# Side-chain replacements in a nanobody directed at a DUF1841 family protein

The surface covered by this nanobody was largely helical. It combined alanines and larger hydrophobic side chains with several glutamates, and extended into two neighbouring loops. It belonged to a DUF1841 family protein from Pelagicoccus enzymogenes, possibly a single domain of it.

Target sequence: MEENPRAKAAILEAVREQISSPESPYVGEHYKRLLDSGHDEQEVLELLGSVLAAEMWEISVQGRAFNEAQYIDRLAQLPDTSWMDEA

Starting nanobody: EVQLQASGGGLVQAGGSLRLSCAASRSISTFLLMGWYRQAPGKQRELVASIFKFGITIYPDSVKGRFAISRDNAENTVYLQMNSLKPEDTAVYYCNTIDPQLKEFWGQGTQVTVSS

Backbone model:
């Protein structure tokens, strides 16, 4: 099944903004951590993007506010994404 | 800082329509999510429409098919078209936006009152 390229591009653009922003320092920290552990940059961006995409989807589907603590926890688990399989 | 100004509320008879507007102080093309919420007295605030930067829209079942969210990037405005209004839609309606750092910005509410 093909990914939606507009959605992926928008998510990765937002990840790059998070990495460079002093308002989201934990994203930049995990970006560096994942690069230092041997992942290439494209893989790192896609891993970070999966956490952002999940948060945006949950905010909209559940009508909830941004859950920063959960967001940080999911970032810290990367490259493990098993939390995505829990329903 | 982002300022949001919601307008377009009012009194309308059941079955009627209203269009709410949410004007932003900067380009809305920079936001990841834009949404409309409502809160009736004694109830929790609830989402009524959400639109992603990439165009997908989400509605709860209570308004699906009756409400439509849209945006106009040139006008820096997000709209909520509300059709087939019911007395149960009576609430204060709020718009919000979420930027790439997931920072939330909220507008002041606009009252919608639907009489039977």
């Amino acid at each position: 099944m093909e990914e939606n390229p507009r959605a992926k591009a928008a998510i990765l653009e937002a990840v790059r903004e998070q990495i460079s922003s002093p308002e989201s320092p934990y994203v930049g920290e995990h970006y560096k951590r994942l690069l230092d552990s041997g992942h290439d940059e494209q893989e790192v961006l896609e891993l970070l993007g999966s956490v952002l995409a999940a948060e945006m989807w949950e905010i909209s589907v559940q009508g909830r506010a941004f859950n920063e603590a959960q967001y940080i926890d999911r970032l810290a688990q990367l490259p493990d994404t098993s939390w995505m399989d829990e329903a | 800082e982002v300022q949001l100004q919601a307008s377009g509320g009012g009194l309308v008879q059941a079955g009627g329509s209203l269009r709410l507007s949410c004007a932003a102080s900067r380009s809305i093309s920079t936001f990841l999510l834009m949404g409309w919420y409502r809160q009736a007295p004694g109830k929790q605030r609830e989402l009524v429409a959400s639109i992603f930067k990439f165009g997908i829209t989400i509605y709860p079942d209570s308004v699906k098919g009756r409400f439509a969210i849209s945006r106009d990037n040139a006008e820096n405005t997000v709209y909520l078209q509300m059709n087939s209004l019911k007395p149960e839609d009576t609430a204060v309606y709020y718009c919000n936006t979420i930027d790439p750092q997931l920072k939330e910005f909220w507008g002041q509410g606009t009252q919608v009152t639907v009489s039977s």

All structures and binding outcomes were computed rather than measured. Residues are numbered sequentially along each chain, without an antibody numbering scheme. Each mutant was built on and compared with the baseline, the best design up to that point.

(1) The Leu102Phe mutant outperformed the baseline in predicted binding. In the binder's CDR3, Leu102 had rested against target Leu52, Phe66 and Tyr71. Phenylalanine kept these partners and also reached Glu55, Met56 and Ile59, suggesting that the ring filled this mostly hydrophobic site more completely. A potentially repulsive approach of binder Asp99 to target Glu23 also disappeared. This mutant became the baseline.

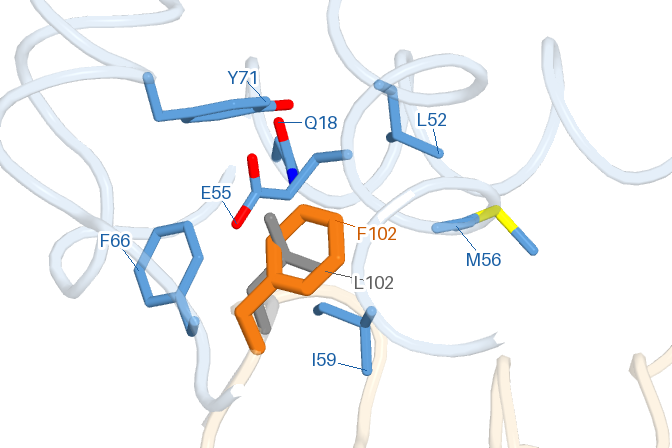
Leu102Phe near target Leu52, Met56, Ile59, Phe66 and Tyr71, with the old side chain gray, the new one orange and target residues blue. The close-ups each come from a single predicted structure, whose polar contacts are dashed; the text counts only contacts that most of the models share.

(2) Mutant Phe54Tyr/Phe102Ala behaved in the model as a severely compromised binder. Phe54 in CDR2 had lain against target Ala7, Ala10 and Ile11, and the mutant could not be placed reliably on the target. Alanine removed the ring at 102, while tyrosine brought a hydroxyl to a nonpolar patch. Either could have been responsible, and neither was kept.

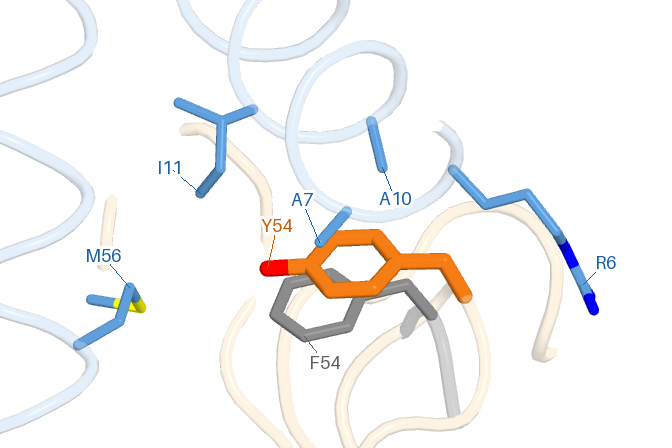
Phe54Tyr with target Arg6, Ala7, Ala10, Ile11 and Met56.

(3) With Ile56Ala, the binder was predicted to bind less well. Neither side chain at this CDR2 position touched the target consistently, although binder Leu47 lost its contact with target Gly63. The contacts offered no clear explanation; isoleucine may have supported the loop's shape, and it was retained.

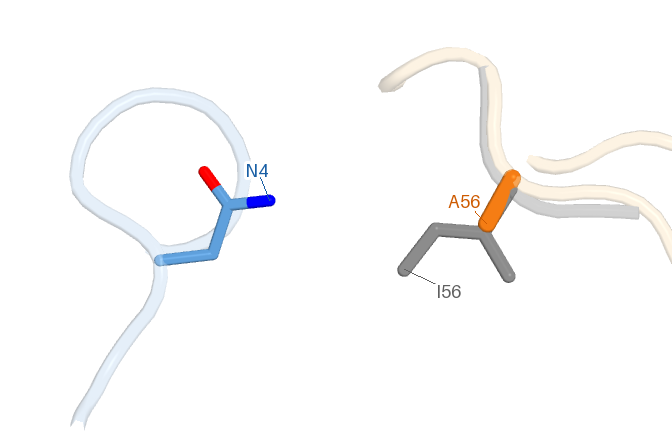
Ile56Ala with target Asn4.

(4) Lys53Arg/Lys103His gave much poorer predicted binding. In CDR2, Lys53 had touched target Ala10 and formed a salt bridge with Glu13, whereas arginine bridged Glu13 and Glu17 but left Ala10. In CDR3, the salt bridge from Lys103 to target Glu23 became a hydrogen bond, consistent with histidine being mostly uncharged. Binder Leu47 and Phe102 also lost target Gly63 and Leu52, respectively. The extra bridge apparently could not offset these losses, and both lysines stayed.

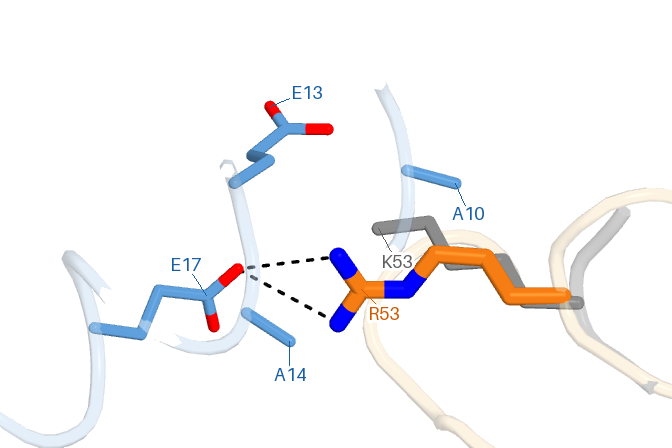
Lys53Arg with target Ala10, Glu13, Ala14 and Glu17.

(5) The modelled binding of Leu32Phe/Phe102Met fell far short of the baseline. Leu32 in CDR1 had contacted target Ala14 and Met56, but no dependable arrangement of the mutant complex emerged. A ring at 32 may have crowded the helices, or flexible methionine may have filled the site at 102 poorly. The pair was discarded.

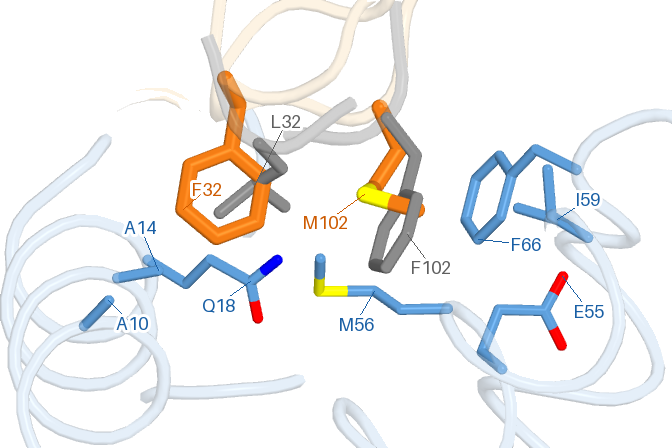
Leu32Phe/Phe102Met with target Ala14, Met56, Ile59 and Phe66 among the surrounding residues.

(6) Phe54Pro was computed to be a greatly impaired binder. Packing against target Ala7, Ala10 and Ile11 gave way to a backbone hydrogen bond with Arg6. The interface rearranged: binder Phe52 left Trp57 for Ala10 and Ile11, binder Ile56 met Ala7, and binder Leu33 and Leu47 lost Ile59 and Gly63. Proline both removed the ring and constrained the backbone, which probably unseated CDR2. Phe54 remained.

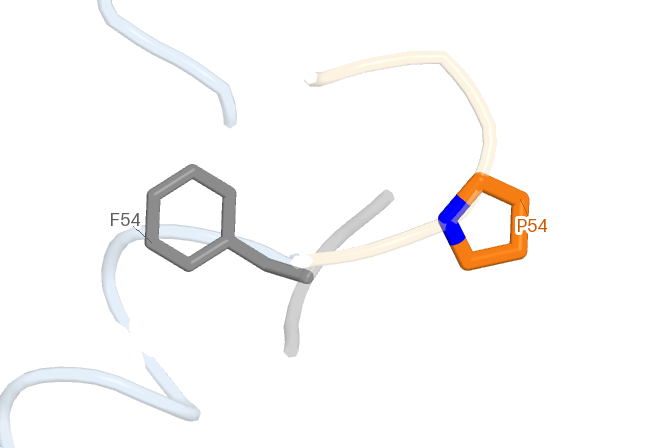
Phe54Pro, with the old binder laid onto the new pose and no target residue near enough to be drawn.

(7) When Leu33Tyr/Phe54Ile was introduced, binding was expected to be much worse. Leu33 in CDR1 had sat against target Met56 and Ile59, and the mutant found no convincing position on the target. Tyrosine may have been too bulky there, or branched isoleucine a poor substitute for the flat ring at 54. The two effects could not be separated, and the baseline stood.

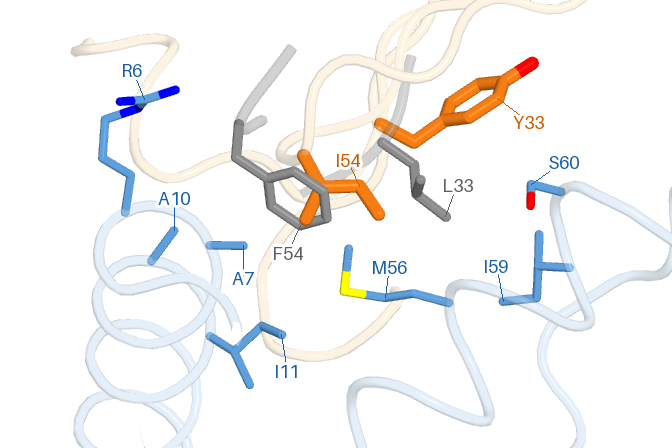
Leu33Tyr/Phe54Ile with target Ala7, Ala10, Ile11, Met56 and Ile59 among the surrounding residues.

(8) The prediction for Ile58Asn was improved binding. In CDR2, isoleucine had made only packing contacts with target Trp57 and Ser60. Asparagine still lay against Trp57 and added a hydrogen bond to Ser60. Binder Ser50 also gained a hydrogen bond to the backbone of Ser60, while binder Leu33 shifted from Met56 to Ser60. A compact amide seemed to suit the polar serine better than a hydrocarbon did, and the replacement entered the baseline.

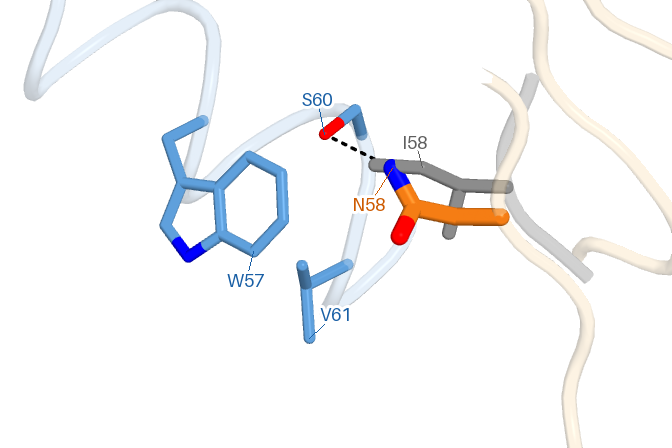
Ile58Asn with target Trp57, Ser60 and Val61.

(9) Ser50Asp underperformed the baseline in computed binding. This CDR2 serine had nestled against target Ser60 and bonded to its backbone. Aspartate still hydrogen-bonded to Ser60 but lost the packing and the backbone bond. Binder Lys53 and Phe54 gained contacts around target Ala10, while Leu32 lost Ala14 and the framework residues Tyr37 and Leu47 lost Gly63. A larger, charged group was probably hard to accommodate here, and serine was kept.

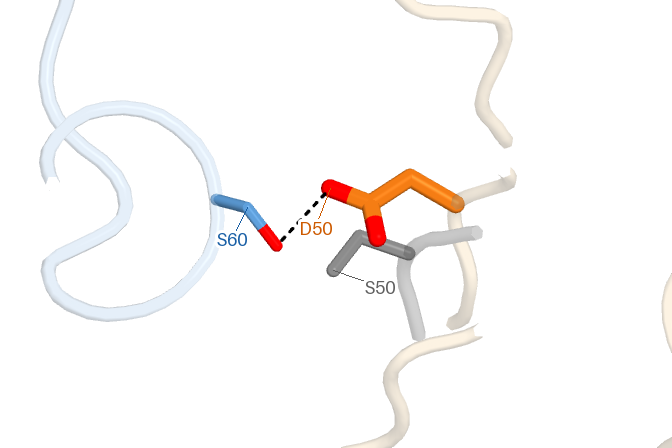
Ser50Asp with target Ser60.

(10) Pro100Ile was modelled as a much weaker binder. Like proline, isoleucine at this CDR3 position touched target Ala14 and Glu17 and made a backbone hydrogen bond to Gln18, so local contacts did not explain the drop. Elsewhere, binder Leu32 lost Ala14 and Lys53 lost its bridge to Glu13, although Gln101 reached Glu23 and binder Arg71 moved away from the like-charged target Arg6. Proline, which may have held the loop in shape, was retained.

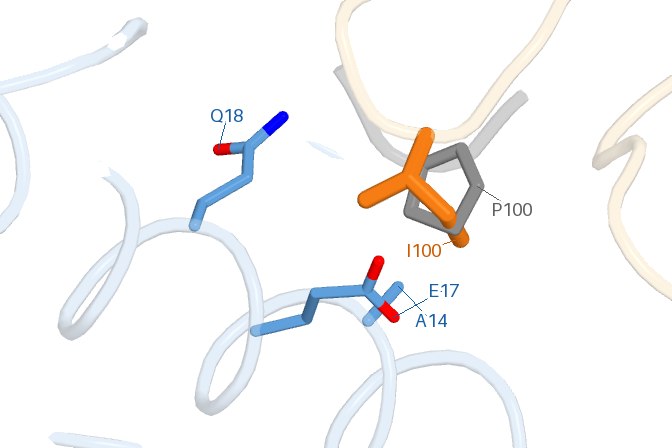
Pro100Ile with target Ala14, Glu17 and Gln18.

(11) With Leu32Val/Phe52Leu, the binder was predicted to bind better. Valine at 32 kept target Met56 but gave up Ala14, and leucine at 52 in CDR2 kept Met56 and Ser60 but gave up Trp57. These reduced contacts did not account for the gain. Smaller side chains may have eased crowding around Met56, though neither replacement could be credited alone. Both were carried forward.

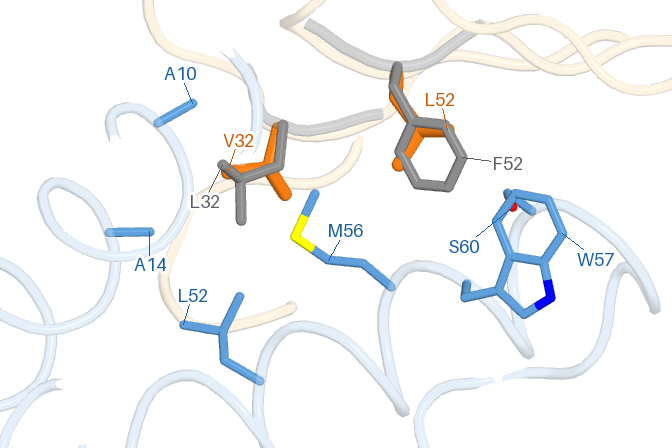
Leu32Val/Phe52Leu with target Ala10, Ala14, Leu52, Met56, Trp57 and Ser60.

(12) Leu33Ile/Gln101Val brought an improvement in predicted binding. Binder residue 33 kept target Ile59 and exchanged Ser60 for the more hydrophobic Met56. In CDR3, Gln101 had touched target Ser21 and hydrogen-bonded to the backbone of Glu17, whereas valine lay against Gln18. Binder Phe54 gained Ile11 and Met56. Better nonpolar packing plausibly outweighed the lost hydrogen bond, and the pair joined the baseline together.

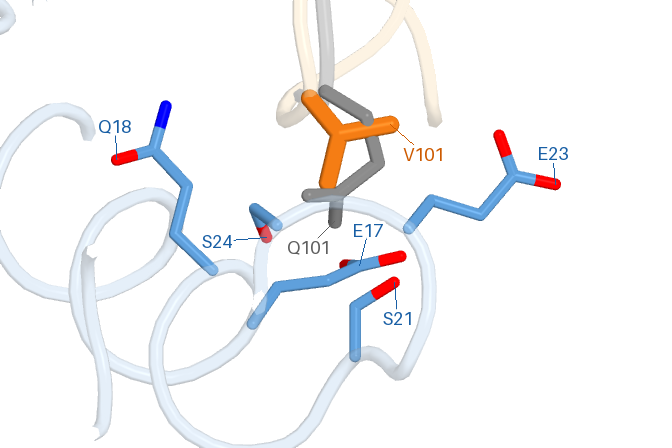
Gln101Val with target Glu17, Gln18, Ser21, Glu23 and Ser24.

(13) The computed binding of Asn58Tyr/Phe102Leu lay far below the baseline. Tyrosine kept target Ser60 and Val61 but lost Trp57, and its hydrogen bond went to the backbone of Val61 instead of Ser60. Leucine at 102 surrendered target Glu55, Met56 and Ile59, undoing the first mutant's added contacts, and binder Phe54 lost Met56. Both replacements may have contributed, and neither was adopted.

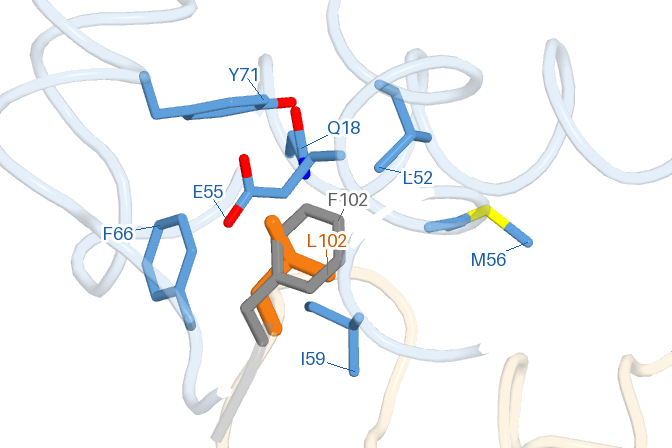
Phe102Leu with target Leu52, Glu55, Met56, Ile59, Phe66 and Tyr71.

(14) Asn58Trp/Phe102Met behaved as a badly compromised binder in the prediction. Tryptophan touched target Ser60 and Val61 but lacked the hydrogen bond and the Trp57 contact, while methionine kept only Phe66. Binder Leu47 gained Ser60, but binder Leu52 lost it, Tyr37 lost Gly63, and Glu104 lost its hydrogen bond to the Phe66 backbone. The fit appeared to loosen at both sites, and the baseline was unchanged.

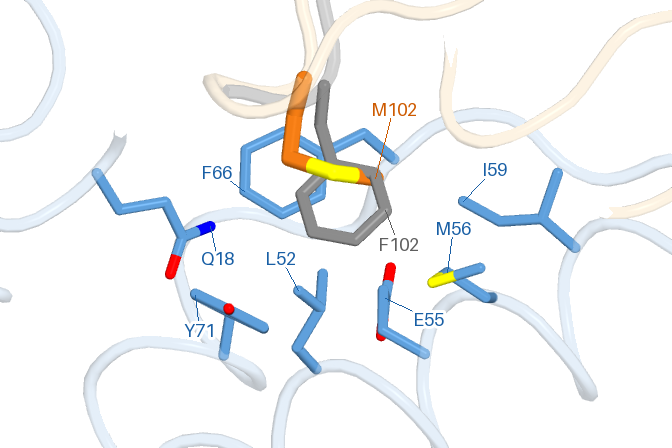
Phe102Met with target Leu52, Met56, Ile59, Phe66 and Tyr71 among the surrounding residues.

(15) With Asn58Ala, the binder was expected to bind worse. Alanine only grazed target Ser60, giving up the hydrogen bond and the contacts with Trp57 and Val61. This single replacement suggested that asparagine had helped through its own interactions, beyond simply being less bulky than isoleucine. Asn58 stayed.

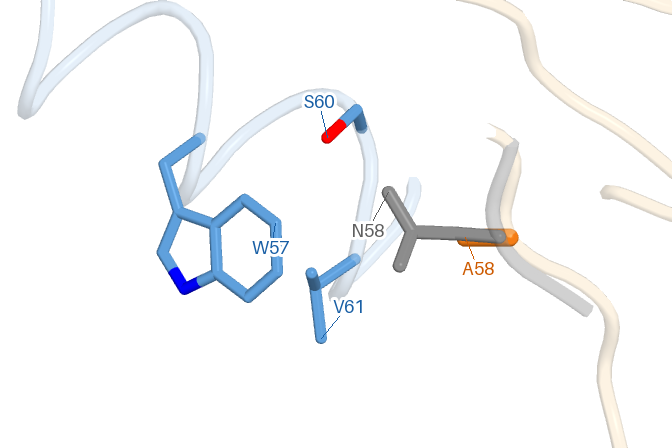
Asn58Ala with target Trp57, Ser60 and Val61.

(16) The result for Leu52Met/Lys53Arg was poorer predicted binding. Binder Leu52 had by then touched only target Ser60, and methionine added Met56 and Trp57. Arginine again bridged Glu13 and Glu17 while leaving Ala10. Binder Ile33 gained Ser60 and Phe54 gained Ala10, but Asn58 lost Trp57. The richer contacts did not explain the decline, which might have reflected crowding or the cost of ordering flexible side chains. Neither replacement was kept.

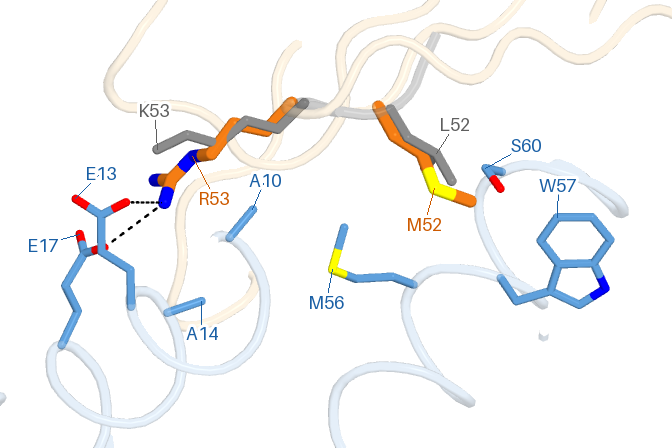
Leu52Met/Lys53Arg with target Ala10, Glu13, Glu17, Met56, Trp57 and Ser60.

The best design overall was mutant 12, which carried Leu32Val/Leu33Ile/Phe52Leu/Ile58Asn/Gln101Val/Leu102Phe. Its interface was modelled with confidence, and its predicted binding far exceeded that of the starting nanobody.

Final nanobody: EVQLQASGGGLVQAGGSLRLSCAASRSISTFVIMGWYRQAPGKQRELVASILKFGITNYPDSVKGRFAISRDNAENTVYLQMNSLKPEDTAVYYCNTIDPVFKEFWGQGTQVTVSS

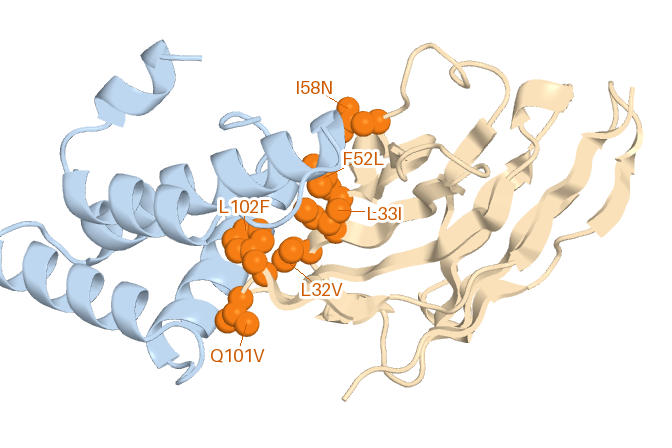
The whole final complex, with the target pale blue, the binder pale orange and side chains that differ from the start as orange spheres.

For this target, the predictions favored phenylalanine at binder position 102, in the site lined by target Leu52, Met56, Ile59, Phe66 and Tyr71, and another at 54, against Ala7, Ile11 and Met56. Around target Ser60 they favored small, neutral hydrogen-bonding residues, the binder's Ser50 and Asn58. Compact aliphatic side chains at binder positions 32, 33, 52 and 101 were preferred, although introduced only in pairs. The best design also kept binder Pro100 against target Ala14 and Glu17, Lys53 and Lys103 opposite Glu13 and Glu23, and Ile56 despite its lack of steady contact.

The predictions argued against giving up either phenylalanine, replacing Pro100 with isoleucine, placing an acid at 50 or trimming 56 or 58 to alanine. Aromatic rings at 32, 33 or 58 and arginine at 53 were also disfavored, but only alongside other replacements, so the case against each was less certain.